# Tuning a nanobody against a Ruminococcus DUF1893 protein

The target is a DUF1893 domain-containing protein from Ruminococcus, possibly just one domain of it. Its binding site combines a helix near the N-terminus, a neighbouring strand and nearby loops.

Target sequence: MITEMTYARQMLSIGGYKLVVCAKDSVHVSEDSGLDSLLSLVGEDTWIGAAAADKVVGKAAAMLFVLLRVKSLYAEVITETAKAVLEAQGIECVYGTLVERLIDADGKVCPSELAVENVVDPSDAPAALK

Starting nanobody: QVQLVESGGGLVQAGGSLRLSCAASGRSVSDLNIGWFRQAPGKEREIVGAILGVGSYKYYADSVRGRVTISRDYAQNTVYLQMNSLKPEDTAVYYCAADDAEFNFPFVKPSAWDYWGQGTQVTVSS

The predicted pose of the binder on its target:
């Protein structure tokens, strides 16, 4: 029997999705960059205990996964700060590549990462991201 | 070979509810991914939601999540789309689609789906 984590990773790898959240009898997918899709799930009890897979996880995304109360996360790329956020909440985290920061092609830090740079409590992240 | 027939469309007031049916023949709905799509005049066909063959996972597009529910009736080999709190922007032709579940994924692009019904019109008046 395939685990929800294995299933989520397959969708990320094969299905062309950038975000997958797999719960007991519901699945959420997005091909979009950015955090809008993940933000749309905040406040829904559906995702408690879910397995998630995401292409790129920074501190902002990590805080949103904490708010969803996912059980586990796979990230193709994760930042050191994001990893620390998830570990502090006991969320199992598996990843491909660990990086210090999310930098665009111009060498600039991702706007969402700047927006949550000084956020400590994940519950404050949605307001900081607007 | 799979045939899909939608029914249940009609005219409904904003705030109302409607249940669409997708009757499948040729294959069991347990062996297929079944998706609901819609196409408003002048728009591209877009996914509404899906129920996957393996595990019966349900996916809902952001624009309708919280207002729609997909369910399956194995005895009648039918999938339903229950729509609540309908808005004028939900006005469209609604299509049922299926694929063989080679990948048990809720593909959002219409091109990933092998079989299509004829469509049923839903009109939401303000």
């Amino acid at each position: 029997m395939i685990t929800e984590m294995t299933y989520a990773r397959q969708m990320l790898s094969i299905g062309g999705y950038k975000l997958v959240v797999c719960a007991k009898d519901s699945v959420h997918v997005s091909e979009d960059s950015g955090l809008d899709s993940l933000l749309s799930l905040v406040g829904e009890d559906t995702w408690i205990g879910a397995a998630a897979a995401d292409k790129v996880v920074g501190k902002a995304a990590a805080m949103l996964f904490v708010l969803l109360r996912v059980k586990s996360l796979y990230a193709e790329v994760i930042t050191e700060t994001a990893k620390a956020v998830l570990e502090a909440q006991g969320i199992e985290c598996v990843y491909g590549t660990l990086v210090e920061r999310l930098i665009d092609a111009d060498g600039k830090v991702c706007p969402s990462e700047l927006a949550v740079e000084n956020v400590v409590d994940p519950s404050d992240a949605p307001a900081a991201l607007k | 070979q799979v045939q899909l027939v939608e029914s249940g469309g009609g005219l409904v007031q904003a705030g109302g509810s409607l249940r669409l049916s997708c009757a499948a023949s040729g294959r069991s709905v347990s062996d297929l991914n079944i998706g609901w799509f819609r196409q408003a005049p002048g728009k591209e066909r877009e996914i509404v939601g899906a129920i996957l063959g393996v595990g019966s996972y349900k996916y809902y597009a952001d624009s309708v999540r919280g207002r729609v529910t997909i369910s399956r009736d194995y005895a009648q080999n039918t999938v339903y789309l229950q729509m609540n709190s309908l808005k004028p922007e939900d006005t469209a032709v609604y299509y049922c689609a299926a694929d063989d579940a080679e990948f048990n994924f809720p593909f959002v692009k219409p091109s990933a789906w092998d079989y299509w019904g004829q469509g049923t019109q839903v009109t939401v008046s303000s």

Residues are numbered sequentially along each chain, without antibody numbering. Every structure and binding effect here is a computational prediction, not a measurement.

Initially, the binder's CDR2 loop lies along target residues Asp25 to Val29, while CDR3 covers the helix from Tyr7 to Ile14 and reaches Tyr17. Each round alters the parent sequence, meaning the best design so far.

## 1. Pro106Lys

Does Pro106Lys in CDR3 make the binder stick better? Yes, predicted binding improves, and the change is carried forward.

Proline packs on target Val29 and hydrogen-bonds through its backbone to Tyr17, whereas lysine only grazes Ile14, Gly15 and Tyr17. Binder Phe105 takes over the bond, and binder Phe103 moves from target Ile14 to Ile2 and Tyr7. The benefit probably comes from the loop resettling.

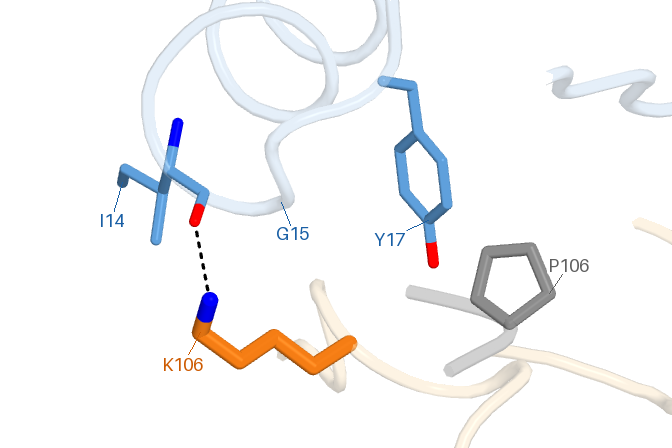
Pro106Lys near target Ile14, Gly15 and Tyr17 (blue), with the old binder laid onto the new pose, the old side chain gray and the new one orange. These views use one predicted model apiece and draw its polar contacts as dashes; the text follows the consensus of the predictions, so the two can differ.

## 2. Val54Tyr

Would Val54Tyr in CDR2 count as affinity-maturing? No, predicted affinity stays flat, so valine remains. Neither side chain touches the target steadily.

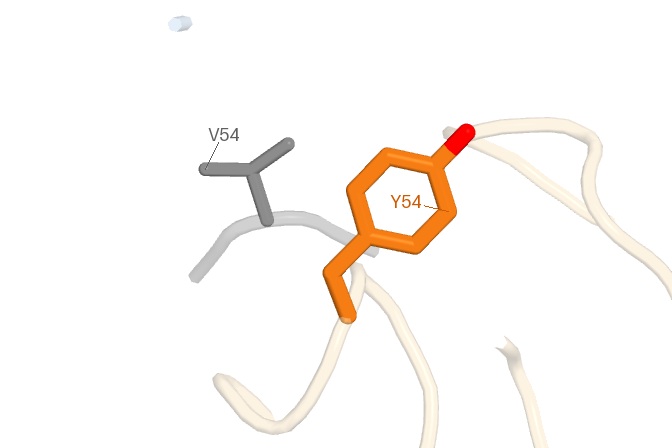
Val54Tyr, with no target residue close enough to draw.

## 3. Lys106Leu and Lys109Arg

Does pairing Lys106Leu with Lys109Arg in CDR3 outperform the parent sequence? No, it is predicted to underperform.

Leucine packs on target Gly15, and arginine preserves the salt bridge to target Glu31. Losing the charge at 106 is a plausible cause, but the changes cannot be separated.

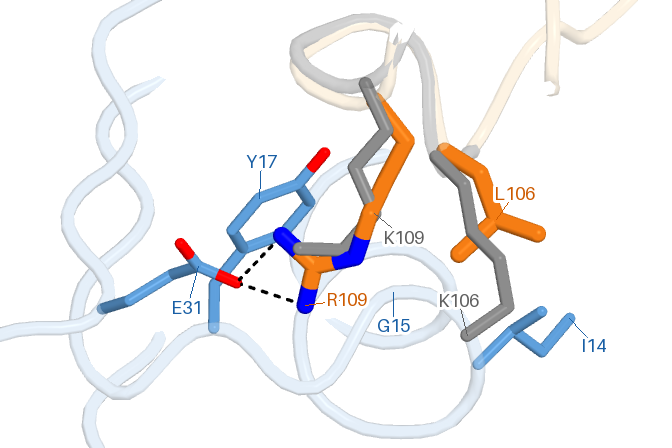
Lys106Leu and Lys109Arg with target Ile14, Gly15, Tyr17 and Glu31.

## 4. Tyr59Leu and Phe103Leu

Would Tyr59Leu in CDR2 and Phe103Leu in CDR3 be worth keeping? No, computed binding declines sharply.

Tyr59 spans target Val27, His28 and Val29, while leucine reaches only Val27. Leu103 still meets target Ile2 and Tyr7. Reduced strand coverage may matter, though either lost ring could be responsible.

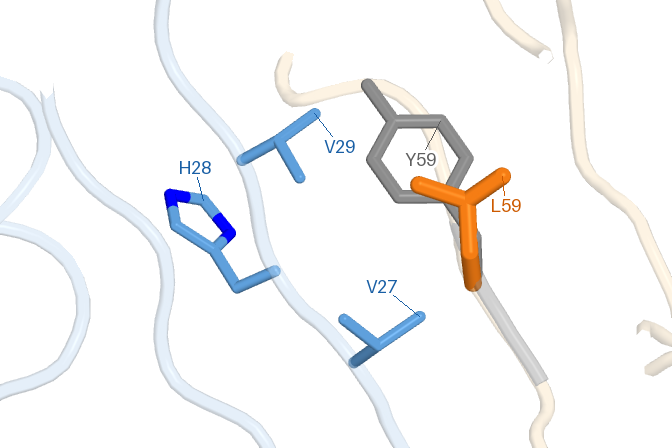
Tyr59Leu beside target Val27, His28 and Val29.

## 5. Phe105Leu

Is binding gained or reduced with Phe105Leu? Neither, according to the prediction, so phenylalanine stays.

Leucine gives up target Tyr7 but retains Gln10, Met11, Ile14 and the backbone bond to Tyr17. This largely hydrophobic patch apparently does not require a ring.

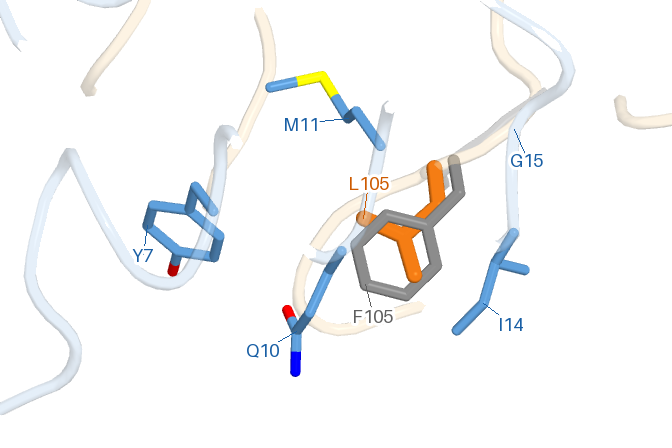
Phe105Leu against target Tyr7, Gln10, Met11 and Ile14.

## 6. Phe105Asp and Phe107Trp

How does Phe105Asp with Phe107Trp compare with the parent sequence? Its predicted affinity falls far short.

Aspartate loses target Tyr7, Gln10 and Met11. Tryptophan keeps Phe107's contacts with target Met11 and Val29, adding Val27 and a hydrogen bond to Tyr7. A charge on a greasy surface is probably costly, although tryptophan's bulk may contribute.

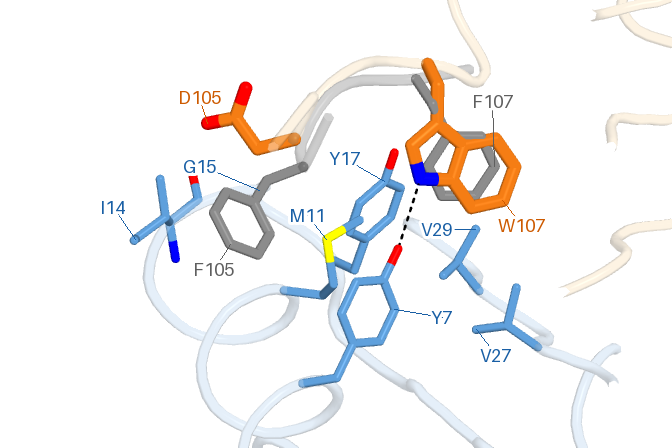
Phe105Asp and Phe107Trp among target Tyr7, Met11, Ile14, Val27 and Val29.

## 7. Leu52Tyr

Does Leu52Tyr in CDR2 tighten the binder's grip? No, predicted binding is much worse.

Leucine merely brushes target Tyr7 and Val27, while tyrosine packs against Tyr7 and hydrogen-bonds to it. These contacts do not explain the loss; perhaps the ring crowds the interface.

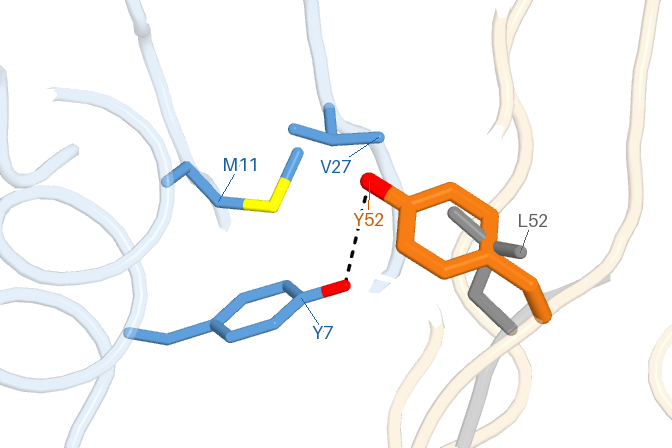
Leu52Tyr near target Tyr7, Met11 and Val27.

## 8. Lys106Ile

Would Lys106Ile mature affinity? No, it greatly erodes predicted affinity.

Lysine's light touch on target Ile14, Gly15 and Tyr17 has no counterpart to inspect, because the variant cannot be placed reliably. Isoleucine branches close to the backbone and may restrict the loop's shape.

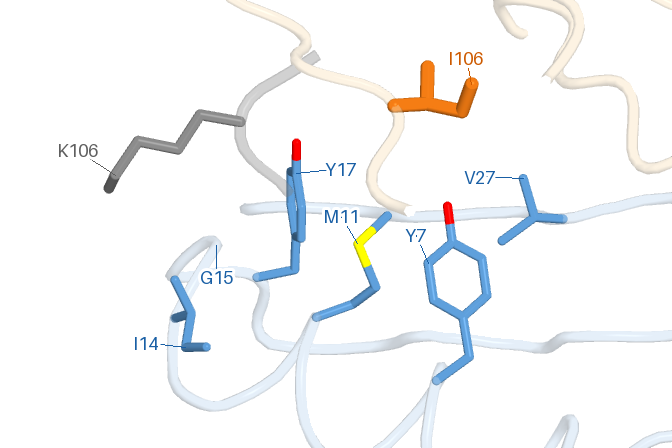
Lys106Ile laid onto the earlier design's pose, near target Ile14, Gly15 and Tyr17.

## 9. Tyr57Thr

Does Tyr57Thr in CDR2 outperform the parent sequence? No, predicted performance is on par, and tyrosine stays.

The ring touches target Glu4, Tyr7, Cys22 and Lys24 through Val27, whereas threonine meets only Ser26 and Val27. That broad packing apparently contributes little.

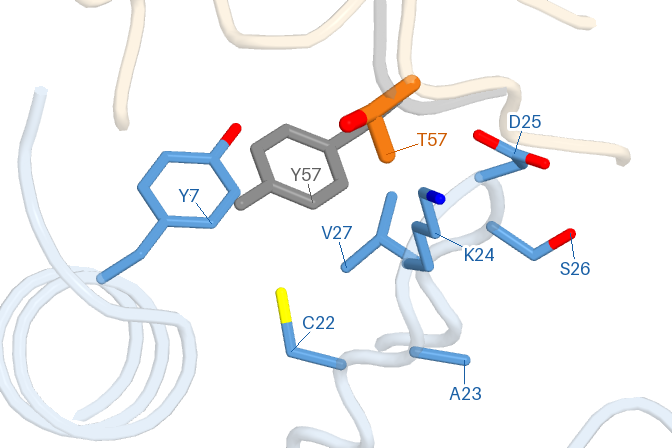
Tyr57Thr beside target Tyr7 and Cys22 through Val27.

## 10. Phe107Met

If Phe107Met were adopted, would it be worth keeping? No, modelled binding declines.

Methionine holds target Val29 and makes a backbone bond to Tyr17, but loses Met11. Binder framework residue Arg65 also loses its bonds to target Ser40. Phenylalanine may better bridge helix and strand.

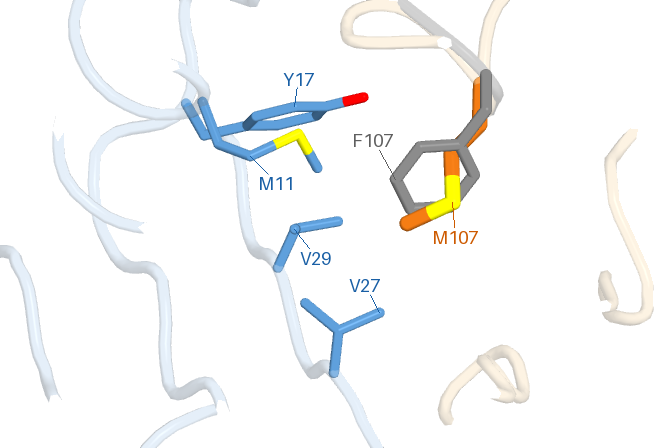
Phe107Met with target Met11, Tyr17, Val27 and Val29.

## 11. Leu52Tyr and Phe103Val

Is binding gained or reduced by Leu52Tyr with Phe103Val? It is greatly reduced in the prediction.

Tyr52 now only skims target Tyr7, and Val103 keeps Tyr7 but loses Ile2. Since Leu52Tyr fares badly alone, valine's share is unclear.

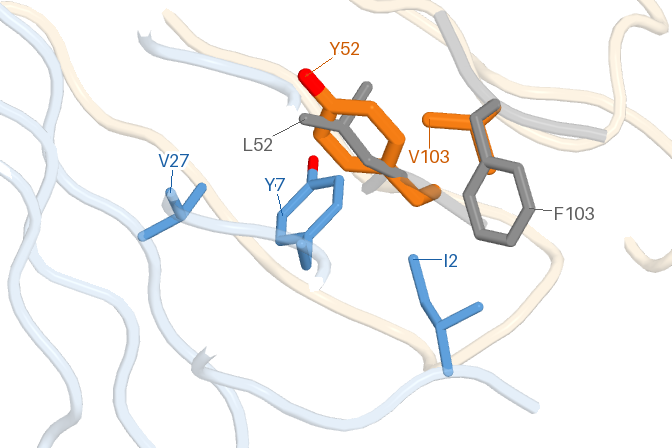
Leu52Tyr and Phe103Val near target Ile2, Tyr7 and Val27.

## 12. Tyr57Arg

How does Tyr57Arg compare in affinity? It is predicted to outperform the parent sequence, and replaces it.

Arginine gives up target Tyr7 but forms a salt bridge with Glu4 and hydrogen-bonds to the backbone of Ala23 and Lys24. Its long, positively charged side chain seems to satisfy polar groups that tyrosine only covers.

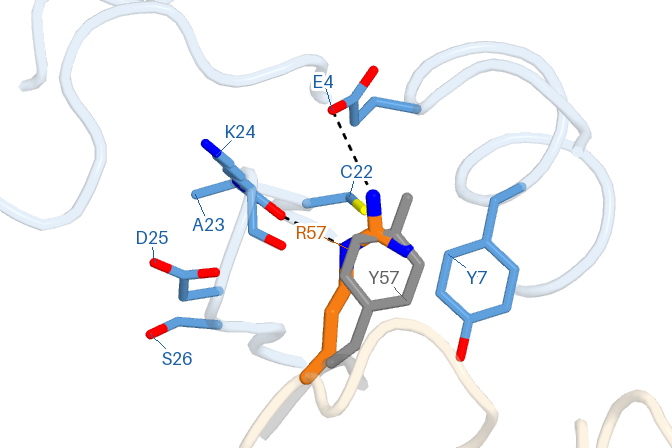
Tyr57Arg with target Glu4, Ala23, Lys24 and Asp25.

## 13. Lys106Ile

With Arg57 present, does Lys106Ile help the binder stick? No, predicted binding is again much worse.

Lysine here rests on target Gly15. Isoleucine instead takes the backbone bond to target Tyr17 from binder Phe105, while binder Phe103 leaves target Ile2 and Tyr7. This seems to undo the rearrangement of round 1.

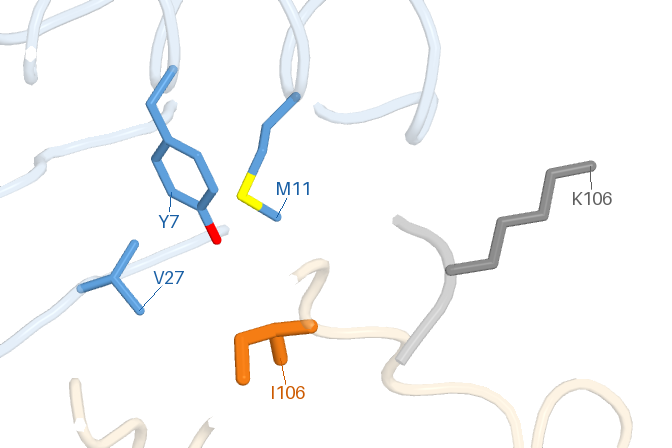
Lys106Ile near target Tyr7, Met11 and Val27, with the old binder laid onto the new pose.

## 14. Gly53Arg and Val54Tyr

Would Gly53Arg with Val54Tyr in CDR2 be affinity-maturing? Yes, predicted affinity rises, and both changes are carried forward.

Position 53 makes no steady target contact before or after. Unlike valine, Tyr54 packs on target Ile2 and Tyr7 and hydrogen-bonds to Ile2's backbone. Since it makes no such contacts in round 2, Arg53 may help position it, although Arg57 has also arrived since then.

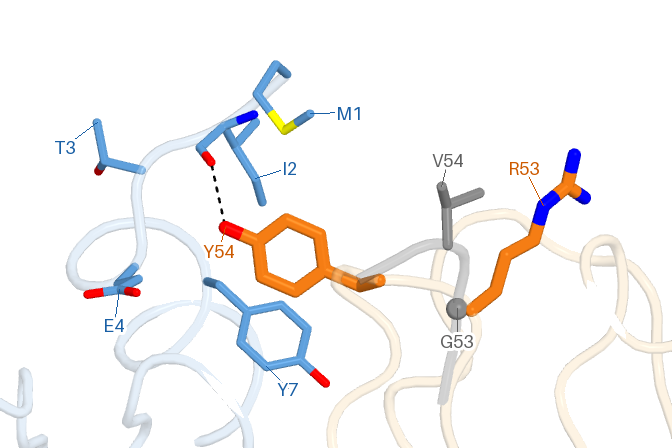
Gly53Arg and Val54Tyr near target Ile2, Glu4 and Tyr7, with the old binder laid onto the new pose.

## 15. Phe105Trp

Does Phe105Trp outperform the parent sequence? No, the two are predicted to be level, so phenylalanine remains.

Both rings cover target Tyr7, Gln10, Met11 and Ile14, and the backbone bond to Tyr17 persists. The extra bulk fits but finds no new partner.

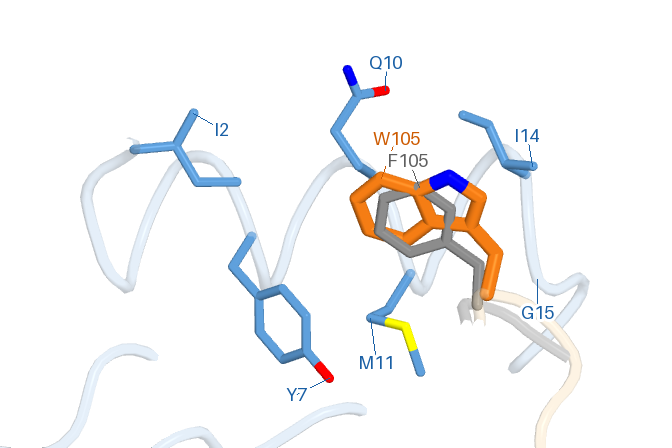
Phe105Trp against target Tyr7, Gln10, Met11 and Ile14.

## 16. Arg57Trp and Phe105Val

Would Arg57Trp and Phe105Val be worth adopting? No, computed binding drops steeply.

Tryptophan keeps the bonds to the target's Ala23 and Lys24 backbone but forfeits the Glu4 salt bridge. Valine retains target Met11 and Ile14 while losing Tyr7 and Gln10. Either loss could contribute.

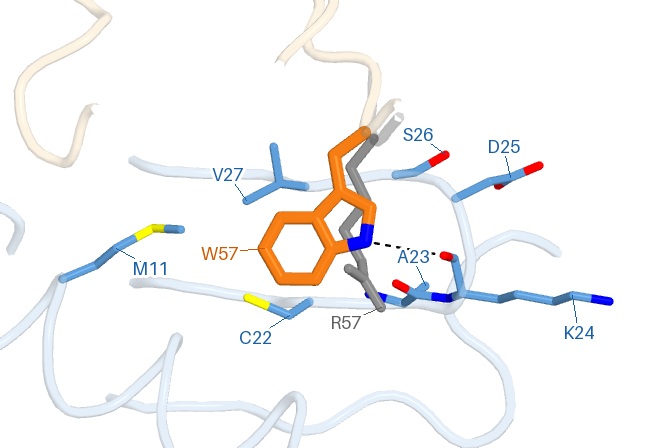
Arg57Trp beside target Cys22 through Val27.

## 17. Tyr54Asp

Is binding gained or reduced with Tyr54Asp? Predicted binding is reduced.

Aspartate loses the ring's contacts with target Ile2 and Tyr7, and binder Arg57 lets go of target Lys24. This suggests that Tyr54 contributes in its present setting, where a short acid cannot replace it.

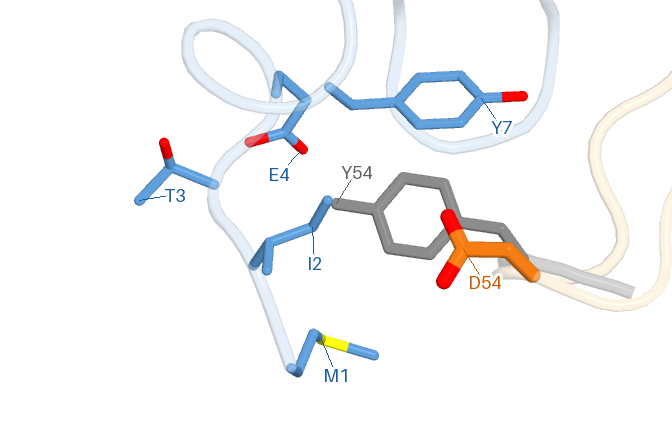
Tyr54Asp near target Ile2, Glu4 and Tyr7.

## 18. Ser56Lys and Lys106Arg

How does Ser56Lys in CDR2 with Lys106Arg compare with the parent sequence? It matches closely in predicted affinity, and neither change is kept.

Like serine, Lys56 only grazes target Asp25, forming no salt bridge. Arg106 settles on target Gly15, and its tolerance fits a preference there for long, positively charged side chains.

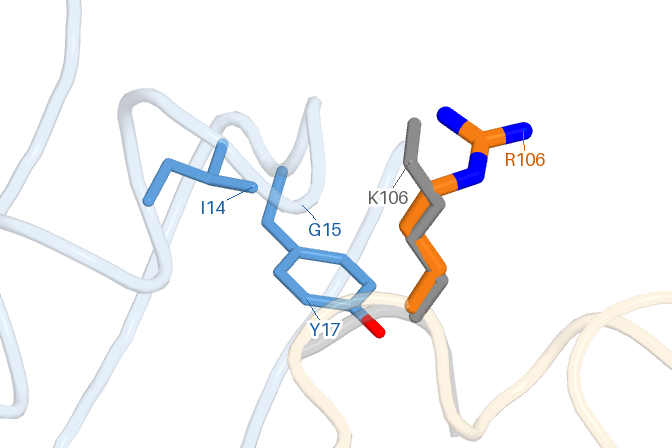
Lys106Arg beside target Ile14, Gly15 and Tyr17.

## What this target wants

The best design comes from round 14 and carries Gly53Arg, Val54Tyr, Tyr57Arg and Pro106Lys. It is predicted to bind far better than the start, with a confidently modelled interface.

Final nanobody: QVQLVESGGGLVQAGGSLRLSCAASGRSVSDLNIGWFRQAPGKEREIVGAILRYGSRKYYADSVRGRVTISRDYAQNTVYLQMNSLKPEDTAVYYCAADDAEFNFKFVKPSAWDYWGQGTQVTVSS

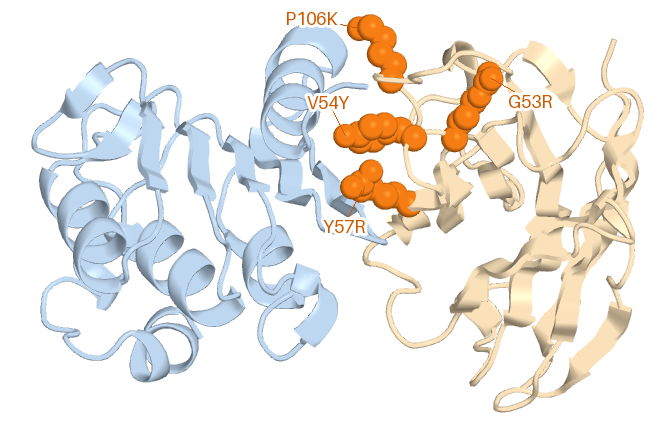
The final complex, with the target pale blue, the binder pale orange and side chains that differ from the start as orange spheres.

In CDR2, the predictions favor arginine at 57, facing target Glu4 and the Ala23 and Lys24 backbone, and tyrosine at 54, alongside Arg53, against target Ile2 and Tyr7. Binder Lys58 pairs backbone to backbone with target Asp25 and Val27, while binder Tyr59 covers Val27 and Val29.

In CDR3, they favor a sizeable hydrophobic residue at 105 against the target helix, with phenylalanine, leucine and tryptophan performing alike, and phenylalanine at 107 across target Met11 and Val29. Position 106 appears to suit lysine or arginine despite little direct contact. Binder Phe103 covers target Ile2 and Tyr7, and binder Lys109 pairs with target Glu31.

The predictions argue against tyrosine at 52, aspartate at 54, isoleucine at 106 and methionine at 107. Shrinking 59 or 103, or putting aspartate or valine at 105, also looks risky, though those changes appear only in combinations.